Redesigning a nanobody against the ribosomal protein bS6

The surface this nanobody covers combines one face of a helix, the strand beside it and a nearby loop. It offers aromatic and greasy side chains to pack against, several positively charged arginines, and exposed backbone that can take part in hydrogen bonds. It belongs to the small ribosomal subunit protein bS6 from Chlamydiota, a component of the bacterial ribosome. Every structure and binding outcome described here was computed by a prediction model; none was measured in a laboratory.

Target sequence, bS6: MKKKTGQLYEGAYVFSVTLSEDARRKALEKVTSGITNYGGEVLKIHDQGRKKLAYTIRGAREGYYYFIYFTVAPEAIAELWREYHLNEDLLRFMTLKASAVKEVLEFATLPE
Starting nanobody sequence: EVQLVESGGGLVQAGGSLRLSCVASGINVRYGNLAWYRQPPGNERDWVATIQGLMTAPADSVKGRFTVSRDNAKNTLYLQMNSLEPEDTATYYCWDFDNRIWGQGTLVTVSS

Predicted starting complex, target first:
């Protein structure tokens, strides 16, 4: 049986605040193009803006956050992660299996 | 001062098994985006497997034979290698994506 649709994922992507707006757009396009190049489909992108990191990463305390809902064959995750490892613009990424596309993201506020 | 220290390498017969350890300091393995790479003699460093959150992704060449895992209490990443072949001979490195930090490596030699 040939599967065309893949598993649904939620990807979190964090870019350096030192990137210009144009460089950030290009970095995001590289991520989304990677997904489609492996036969996946980008379903929703949530631009969450500039947020504090949970901990310092390479000296950075903040980053630009994007959450992307996409589908891709599960075997493509390894190839995507391999490409992300070579991506100097990514501060951090996280991939989670998802059961549904969230049209509105709500984040818990960190307690004082 | 992120530091990764690999251990557990050695000489093993083909068909055998070996478990590598990577003890981390300066980061929390629970939240890390961590990977194993290997460098065969005279060759470039190749990706082996990545672990992030609840997801793992092995390279095709080791799928089904190698398993990456972690012990959060010991802040340690593991690579379980089974059904070893002479072509698995390499120096194995632990790598932290967020900080772009490598360990010093541990040598695995698989004899025929």
């Amino acid at each position: 049986m040939k599967k065309k649709t893949g598993q649904l994922y939620e990807g979190a992507y964090v870019f350096s605040v030192t990137l210009s707006e144009d460089a950030r757009r290009k970095a995001l396009e590289k991520v989304t193009s990677g997904i489609t190049n492996y036969g996946g489909e980008v379903l929703k992108i949530h631009d969450q803006g500039r947020k504090k990191l949970a901990y310092t990463i390479r000296g950075a305390r903040e980053g630009y956050y994007y959450f992307i809902y996409f589908t891709v064959a599960p075997e493509a995750i390894a190839e995507l992660w391999r490409e992300y490892h070579l991506n100097e613009d990514l501060l951090r990424f996280m991939t989670l299996k998802a059961s549904a596309v969230k049209e509105v993201l709500e984040f818990a506020t960190l307690p004082e | 001062e992120v530091q990764l220290v690999e251990s557990g390498g050695g000489l093993v017969q083909a068909g055998g098994s070996l478990r590598l350890s990577c003890v981390a300091s300066g980061i929390n393995v629970r939240y890390g985006n961590l990977a194993w790479y290997r460098q065969p003699p005279g060759n470039e460093r190749d990706w082996v497997a990545t672990i992030q959150g609840l997801m793992t992704a092995p390279a095709d060449s080791v799928k089904g034979r190698f398993t990456v895992s972690r012990d959060n209490a010991k802040n340690t990443l593991y690579l379980q290698m089974n059904s070893l072949e002479p072509e698995d001979t390499a120096t194995y490195y632990c790598w932290d994506f967020d900080n772009r930090i490598w360990g010093q490596g541990t040598l695995v030699t698989v004899s025929s």

Residues are numbered sequentially along each chain, not by an antibody scheme. In the starting model, the second binding loop (CDR2) lies over the target's helix and strand: Met55 reaches the target's Tyr9, Ile77, Trp81, Thr95 and Leu96, while Gln52 packs nearby. The third loop (CDR3) brings Phe97, Asp98 and Arg100 to the target's Leu90 to Phe93 stretch and its surroundings. The first loop (CDR1) adds a smaller contact through Asn33. Each trial makes two edits to the current lead, and they are kept only if the pair comes out ahead.

1. What if CDR3 swaps asparagine 99 to glutamate and arginine 100 to tyrosine? The pair comes out far behind the starting design in the prediction. Asn99 makes only slight contact with the target, but the side chain of Arg100 hydrogen-bonds to the backbone of the target's Asn87 and Leu90. The variant has no reliable modelled placement, so its own contacts are unknown. Tyrosine is probably a poor stand-in for arginine's long, charged, hydrogen-bonding side chain.

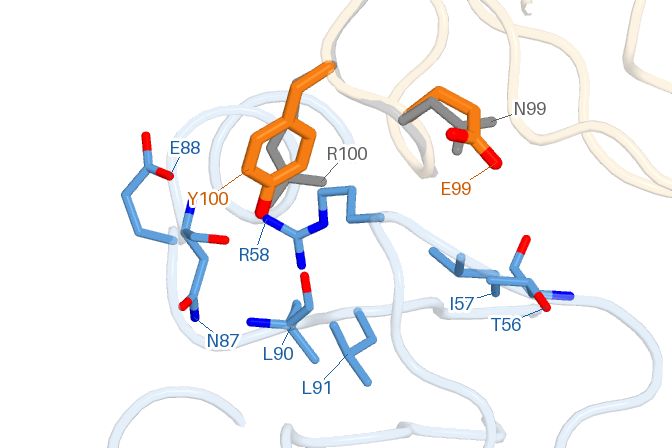
Arginine 100 to tyrosine and asparagine 99 to glutamate, laid onto the earlier pose near the target's Arg58, Asn87 and Leu90; old side chains are gray, new ones orange and target residues blue. Throughout, dashed lines are the polar contacts of just the one model drawn; the discussion ignores those that don't recur across predictions.

2. Can tyrosine 31 to histidine in CDR1 work alongside glutamine 52 to leucine in CDR2? Predicted binding is far weaker. Gln52 packs on the target's Trp81, Phe93 and Met94, and its side chain hydrogen-bonds to the backbone of Phe93 and Thr95. Leucine can still pack but cannot make those hydrogen bonds, a likely part of the cost. Tyr31 contributes a hydrogen bond to the target's Arg92 through its own backbone, so the effect of its edit is harder to read.

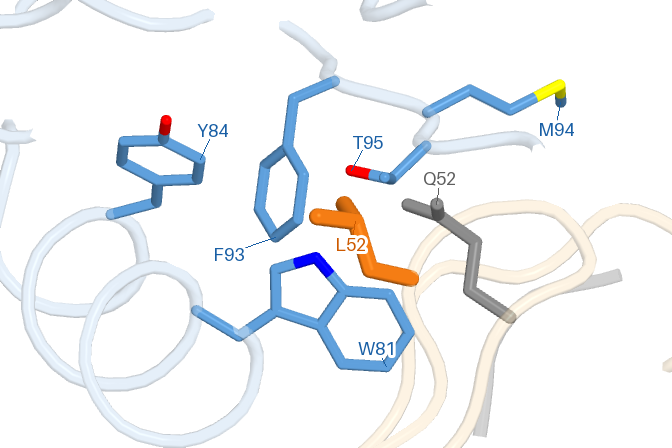
Glutamine 52 to leucine, laid onto the earlier pose beside the target's Trp81, Phe93, Met94 and Thr95.

3. Would methionine 55 to phenylalanine in CDR2, with phenylalanine 97 to leucine in CDR3, suit the greasy patches? This pair is predicted to bind much worse than the current lead. Met55 touches five target residues, from Tyr9 to Leu96, and Phe97 packs on the target's His85, Leu90, Arg92 and Phe93. Both replacements are hydrophobic, so greasiness alone does not seem to be enough; the changes in size and shape may matter.

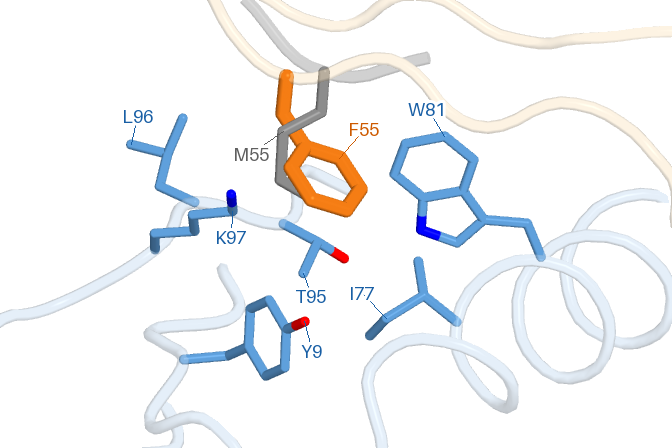
Methionine 55 to phenylalanine, near the target's Tyr9, Ile77, Trp81 and Leu96.

4. How about alanine 35 to phenylalanine in CDR1 and threonine 50 to serine at the start of CDR2? The double edit comes out behind. Thr50 packs on the target's Trp81 and His85, whereas Ala35 only grazes His85. Phenylalanine is far bulkier than alanine and may crowd its surroundings, while serine gives up a methyl group that could pack. The trial cannot separate the two effects.

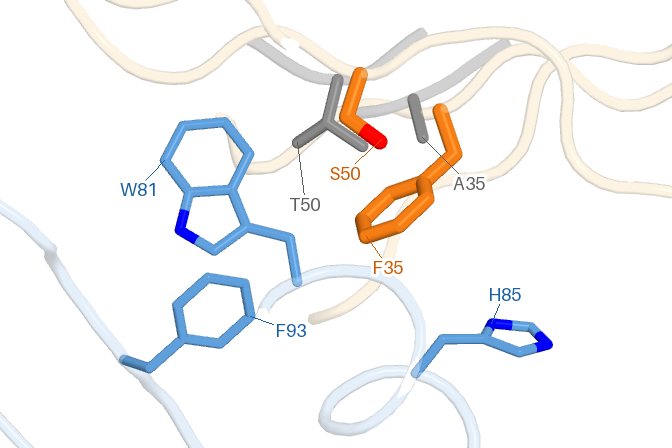
Threonine 50 to serine and alanine 35 to phenylalanine, near the target's Trp81, His85 and Phe93.

5. Does the interface accept asparagine 33 to arginine in CDR1 together with aspartate 98 to serine in CDR3? In the prediction, the result falls far behind the current lead. Asn33 packs on the target's Phe93. Asp98 forms a salt bridge with the target's Arg92 and a hydrogen bond with its Tyr55. Together the edits add a positive charge and remove a negative one close to a positively charged target residue, an unfavorable shift on simple charge grounds.

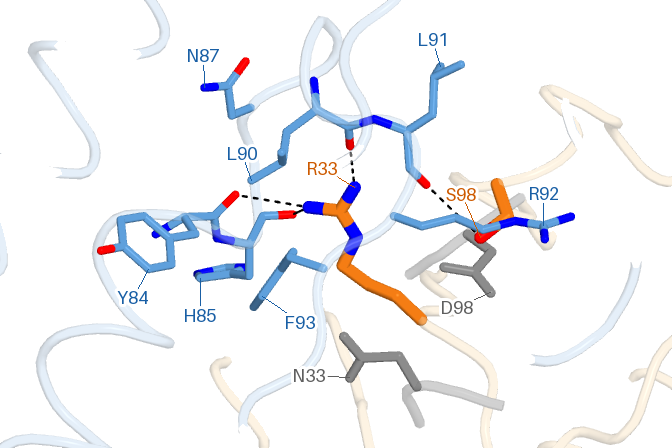
Asparagine 33 to arginine and aspartate 98 to serine, around the target's Arg92 and Phe93.

6. What if the negative charge stays but moves outward, with aspartate 98 to glutamate, while threonine 50 becomes leucine? Predicted binding is about the same, so the lead does not change. Glu98 forms salt bridges with both Arg58 and Arg92 of the target but loses the hydrogen bond to Tyr55. Leu50 keeps Trp81 and trades His85 for Arg82. Elsewhere, the binder's Asp96 gains a salt bridge to Arg58, Tyr37 loses its hydrogen bond to His85, and Met55 loses Thr95 and Leu96. These gains and losses may roughly cancel.

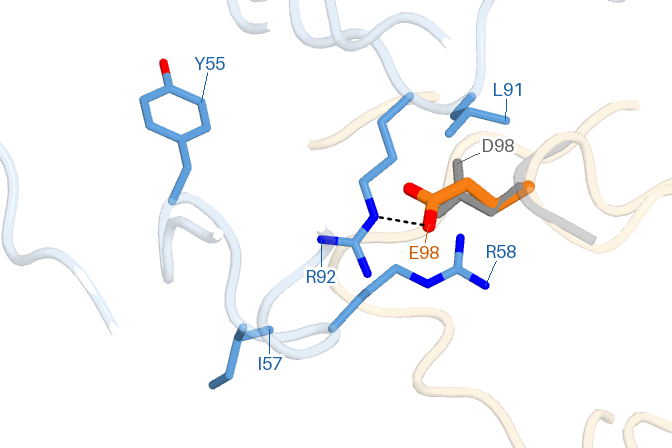
Aspartate 98 to glutamate, near the target's Tyr55, Arg58 and Arg92.

7. Could CDR2 take more bulk, with threonine 50 to isoleucine and alanine 57 to valine? The pair is predicted to bind worse. Thr50 packs on the target's Trp81 and His85, and Ala57 on its Ala78 and Trp81. Both edits add hydrocarbon, and the space facing the helix may be too tight for it, though no dependable pose is available to confirm that.

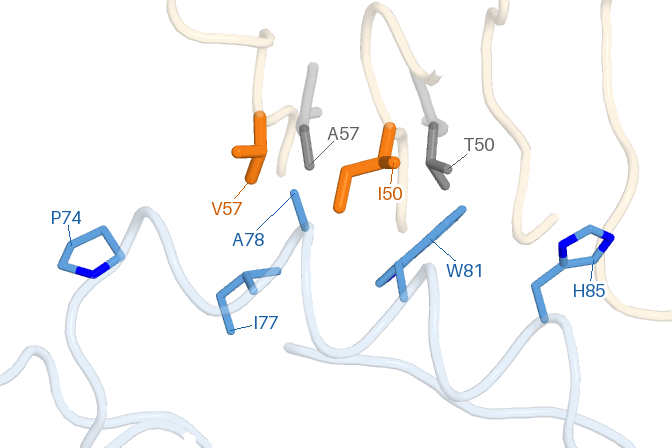
Threonine 50 to isoleucine and alanine 57 to valine, against the target's Ala78, Trp81 and His85.

8. Is methionine 55 to leucine gentle enough to pair with aspartate 98 to serine? Predicted binding drops a long way. Leucine remains hydrophobic but is shaped differently from methionine, which spans the target's Tyr9, Ile77, Trp81, Thr95 and Leu96. Serine, meanwhile, cannot replace the charge that Asp98 offers the target's Arg92. Either change could be responsible.

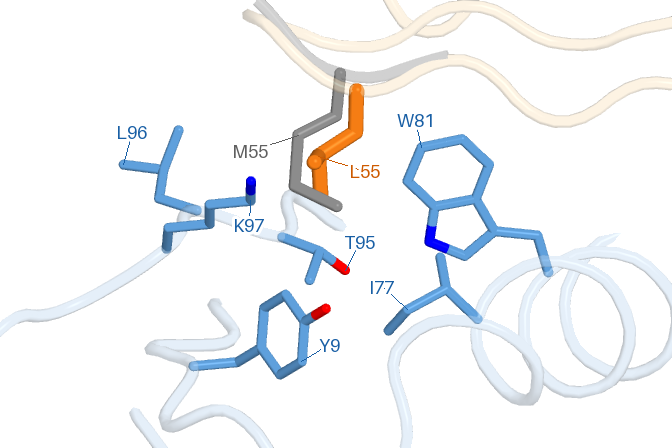
Methionine 55 to leucine, among the target's Tyr9, Ile77, Trp81 and Leu96.

9. What about two residues with little contact, asparagine 28 to threonine in CDR1 and threonine 56 to proline in CDR2? They come out behind in the prediction. Asn28 has no lasting contact with the target and Thr56 only brushes its Trp81, so lost contacts do not explain the result. Proline restricts the backbone, and it may disturb the CDR2 loop that holds Met55 and Ala57.

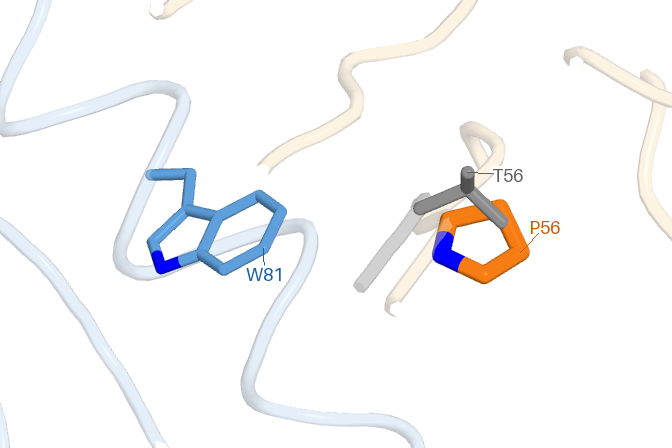
Threonine 56 to proline, beside the target's Trp81.

10. Can leucine serve at two places at once, with tyrosine 31 to leucine and alanine 57 to leucine? This combination is predicted to bind worse than the current lead. Ala57 sits against the target's Ala78 and Trp81, where leucine's extra bulk may not fit. Tyr31 reaches the target's Arg92 through its backbone, so the edit does not directly remove the group making that hydrogen bond.

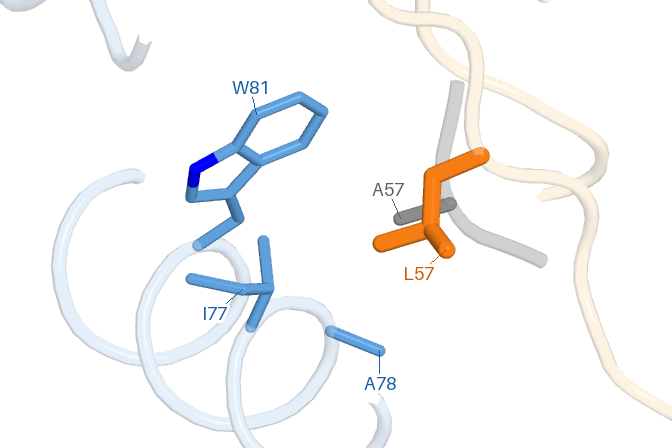
Alanine 57 to leucine, against the target's Ile77, Ala78 and Trp81.

11. Would some polarity help, with methionine 55 to lysine and phenylalanine 97 to tyrosine? Predicted binding is far weaker. Met55 lies among mostly hydrophobic and aromatic target residues, a poor setting for lysine's charge. Tyrosine keeps the aromatic ring that Phe97 places near the target's His85, Leu90, Arg92 and Phe93 but adds a hydroxyl. Its share of the loss is unknown.

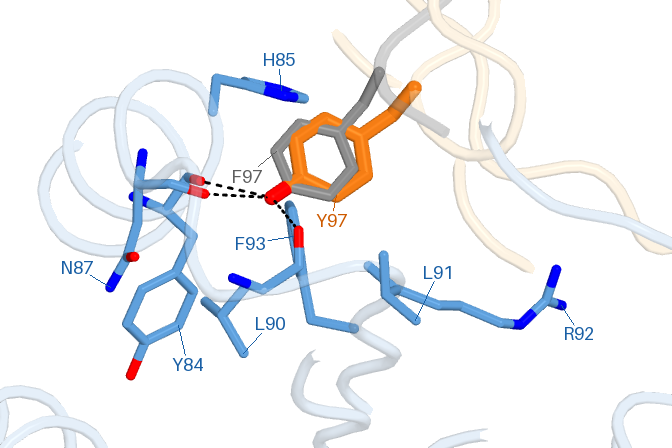
Phenylalanine 97 to tyrosine, near the target's His85, Leu90, Arg92 and Phe93.

12. What do asparagine 33 to leucine and tryptophan 95 to leucine do together? The variant comes out behind. Asn33 packs on the target's Phe93, while Trp95, in CDR3, packs on its His85. Leucine is smaller than tryptophan and has no aromatic ring, so it probably covers His85 less well. Leu33 could also be contributing to the loss.

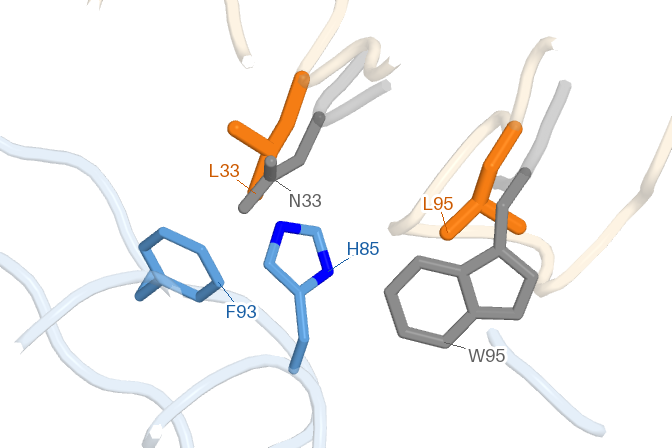
Asparagine 33 to leucine and tryptophan 95 to leucine, near the target's His85 and Phe93.

13. Does threonine do better at position 98, with aspartate 98 to threonine alongside alanine 57 to leucine? The prediction puts this pair far behind. Threonine is polar but neutral, so the salt bridge to the target's Arg92 cannot form. Leu57 again brings bulk to the contact with the target's Ala78 and Trp81, and the two effects remain tangled.

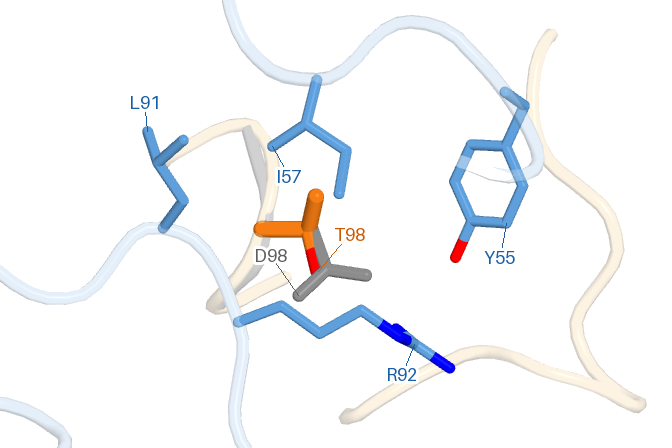
Aspartate 98 to threonine, laid onto the earlier pose near the target's Tyr55 and Arg92.

14. Can proline 58 to lysine, at the end of CDR2, offset arginine 100 to isoleucine? Predicted binding is again much weaker. Pro58 only skims the target's Ala78. Isoleucine has no polar side-chain group, so it cannot replace Arg100's hydrogen bonds to the backbone of the target's Asn87 and Leu90. That is a plausible source of the loss, although Lys58 is not tested alone.

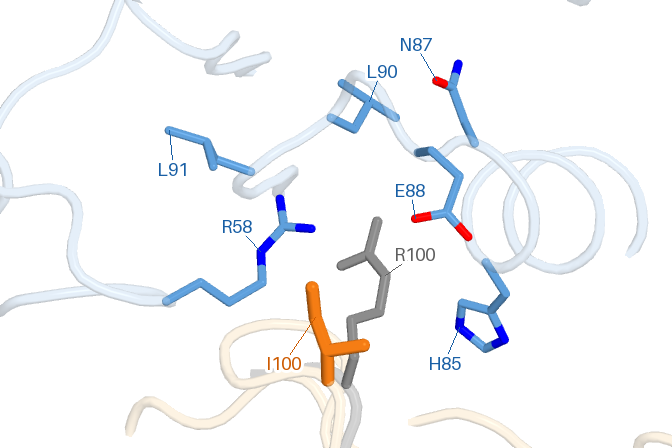
Arginine 100 to isoleucine, laid onto the earlier pose near the target's Arg58, Asn87 and Leu90.

15. What if two side chains shrink, with asparagine 33 to threonine in CDR1 and leucine 54 to glycine in CDR2? The pair comes out far ahead, and both edits carry forward in a new lead. Thr33 still packs on the target's Phe93, and position 54 has no lasting target contact before or after. Thr50 gains a hydrogen bond to the target's His85, while Met55 loses Leu96. Those modest shifts do not explain so large a gain, nor show which edit matters more.

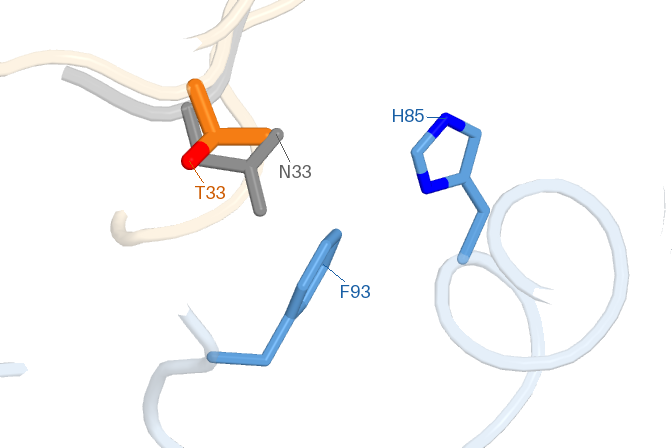
Asparagine 33 to threonine, near the target's His85 and Phe93.

16. On this new lead, can alanine 57 to glycine and aspartate 98 to leucine improve matters? Predicted binding is far weaker, so neither is kept. Glycine removes the small methyl group that Ala57 packs on the target's Ala78 and Trp81. Leucine replaces Asp98's charge with a greasy side chain beside the target's Arg92, a likely mismatch.

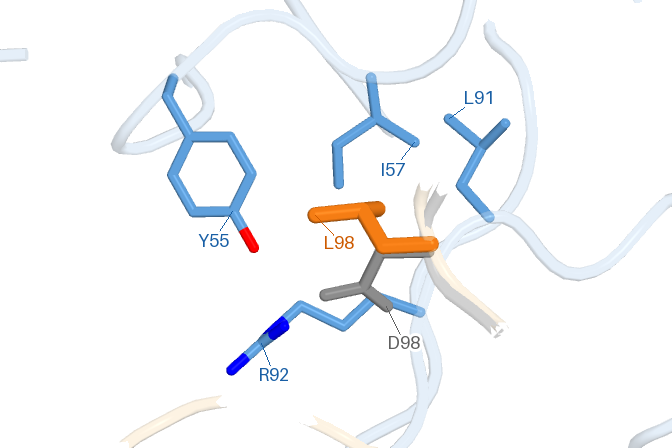
Aspartate 98 to leucine, laid onto the earlier pose near the target's Tyr55 and Arg92.

17. How does the same lead respond to proline 58 to tyrosine and aspartate 98 to asparagine? It is predicted to bind better, and both edits are carried forward. Asn98 still packs on the target's Arg92 but loses the salt bridge and the hydrogen bond to Tyr55. Tyr31's backbone hydrogen bond to Arg92 also disappears. Tyr58, like the proline before it, only grazes the target's Ala78. The listed contacts therefore do not account for the gain. Asparagine is close to aspartate in size and stays polar, which may help it fit.

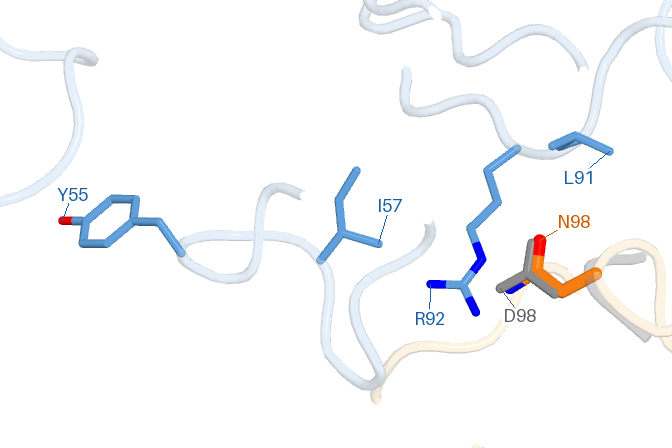
Aspartate 98 to asparagine, near the target's Tyr55 and Arg92.

The overall best design carries threonine 33, glycine 54, tyrosine 58 and asparagine 98. It is predicted to bind far better than the starting nanobody, with moderate confidence in its modelled interface.

Final nanobody sequence: EVQLVESGGGLVQAGGSLRLSCVASGINVRYGTLAWYRQPPGNERDWVATIQGGMTAYADSVKGRFTVSRDNAKNTLYLQMNSLEPEDTATYYCWDFNNRIWGQGTLVTVSS

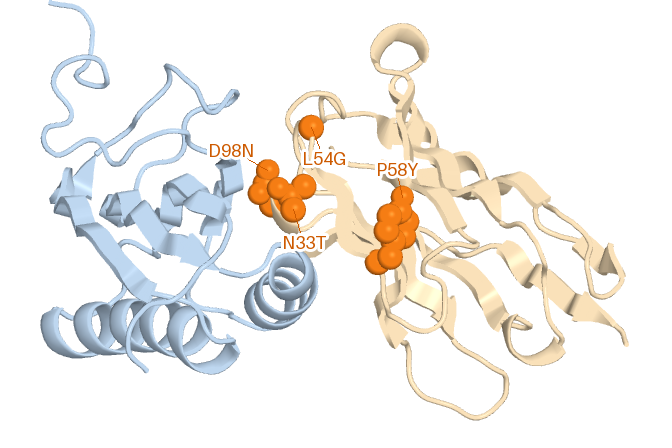
The whole final complex, with the target in pale blue, the binder in pale orange and the side chains that differ from the start as orange spheres.

What does this target want from a binder? Over its helix and strand, the predictions favor Met55 in the hydrophobic pocket and small Ala57 against Ala78 and Trp81. Phenylalanine, leucine and lysine at 55, and glycine, valine and leucine at 57, all appear in losing pairs. Gln52 suits a place that needs both packing and hydrogen bonds to the target's backbone. Threonine at 50 remains a sound choice: serine and isoleucine sit in weaker pairs, while leucine appears in one that merely holds level.

Around the target's His85 to Phe93 stretch, the predictions favor keeping aromatic Trp95 and Phe97, along with Arg100 for its hydrogen bonds to the backbone. Position 98 favors a polar side chain of the right size: asparagine is in the best design, glutamate holds level, and serine, threonine and leucine all appear in pairs that fall far behind. A salt bridge to Arg92 is thus not essential in the model. At 33, threonine appears in a winning pair, arginine and leucine in losing ones.

The edits to avoid first are extra bulk at 57, a charge at 55 and the loss of Arg100's hydrogen bonds. Since every trial changes two residues, these remain predicted preferences, best tested one edit at a time.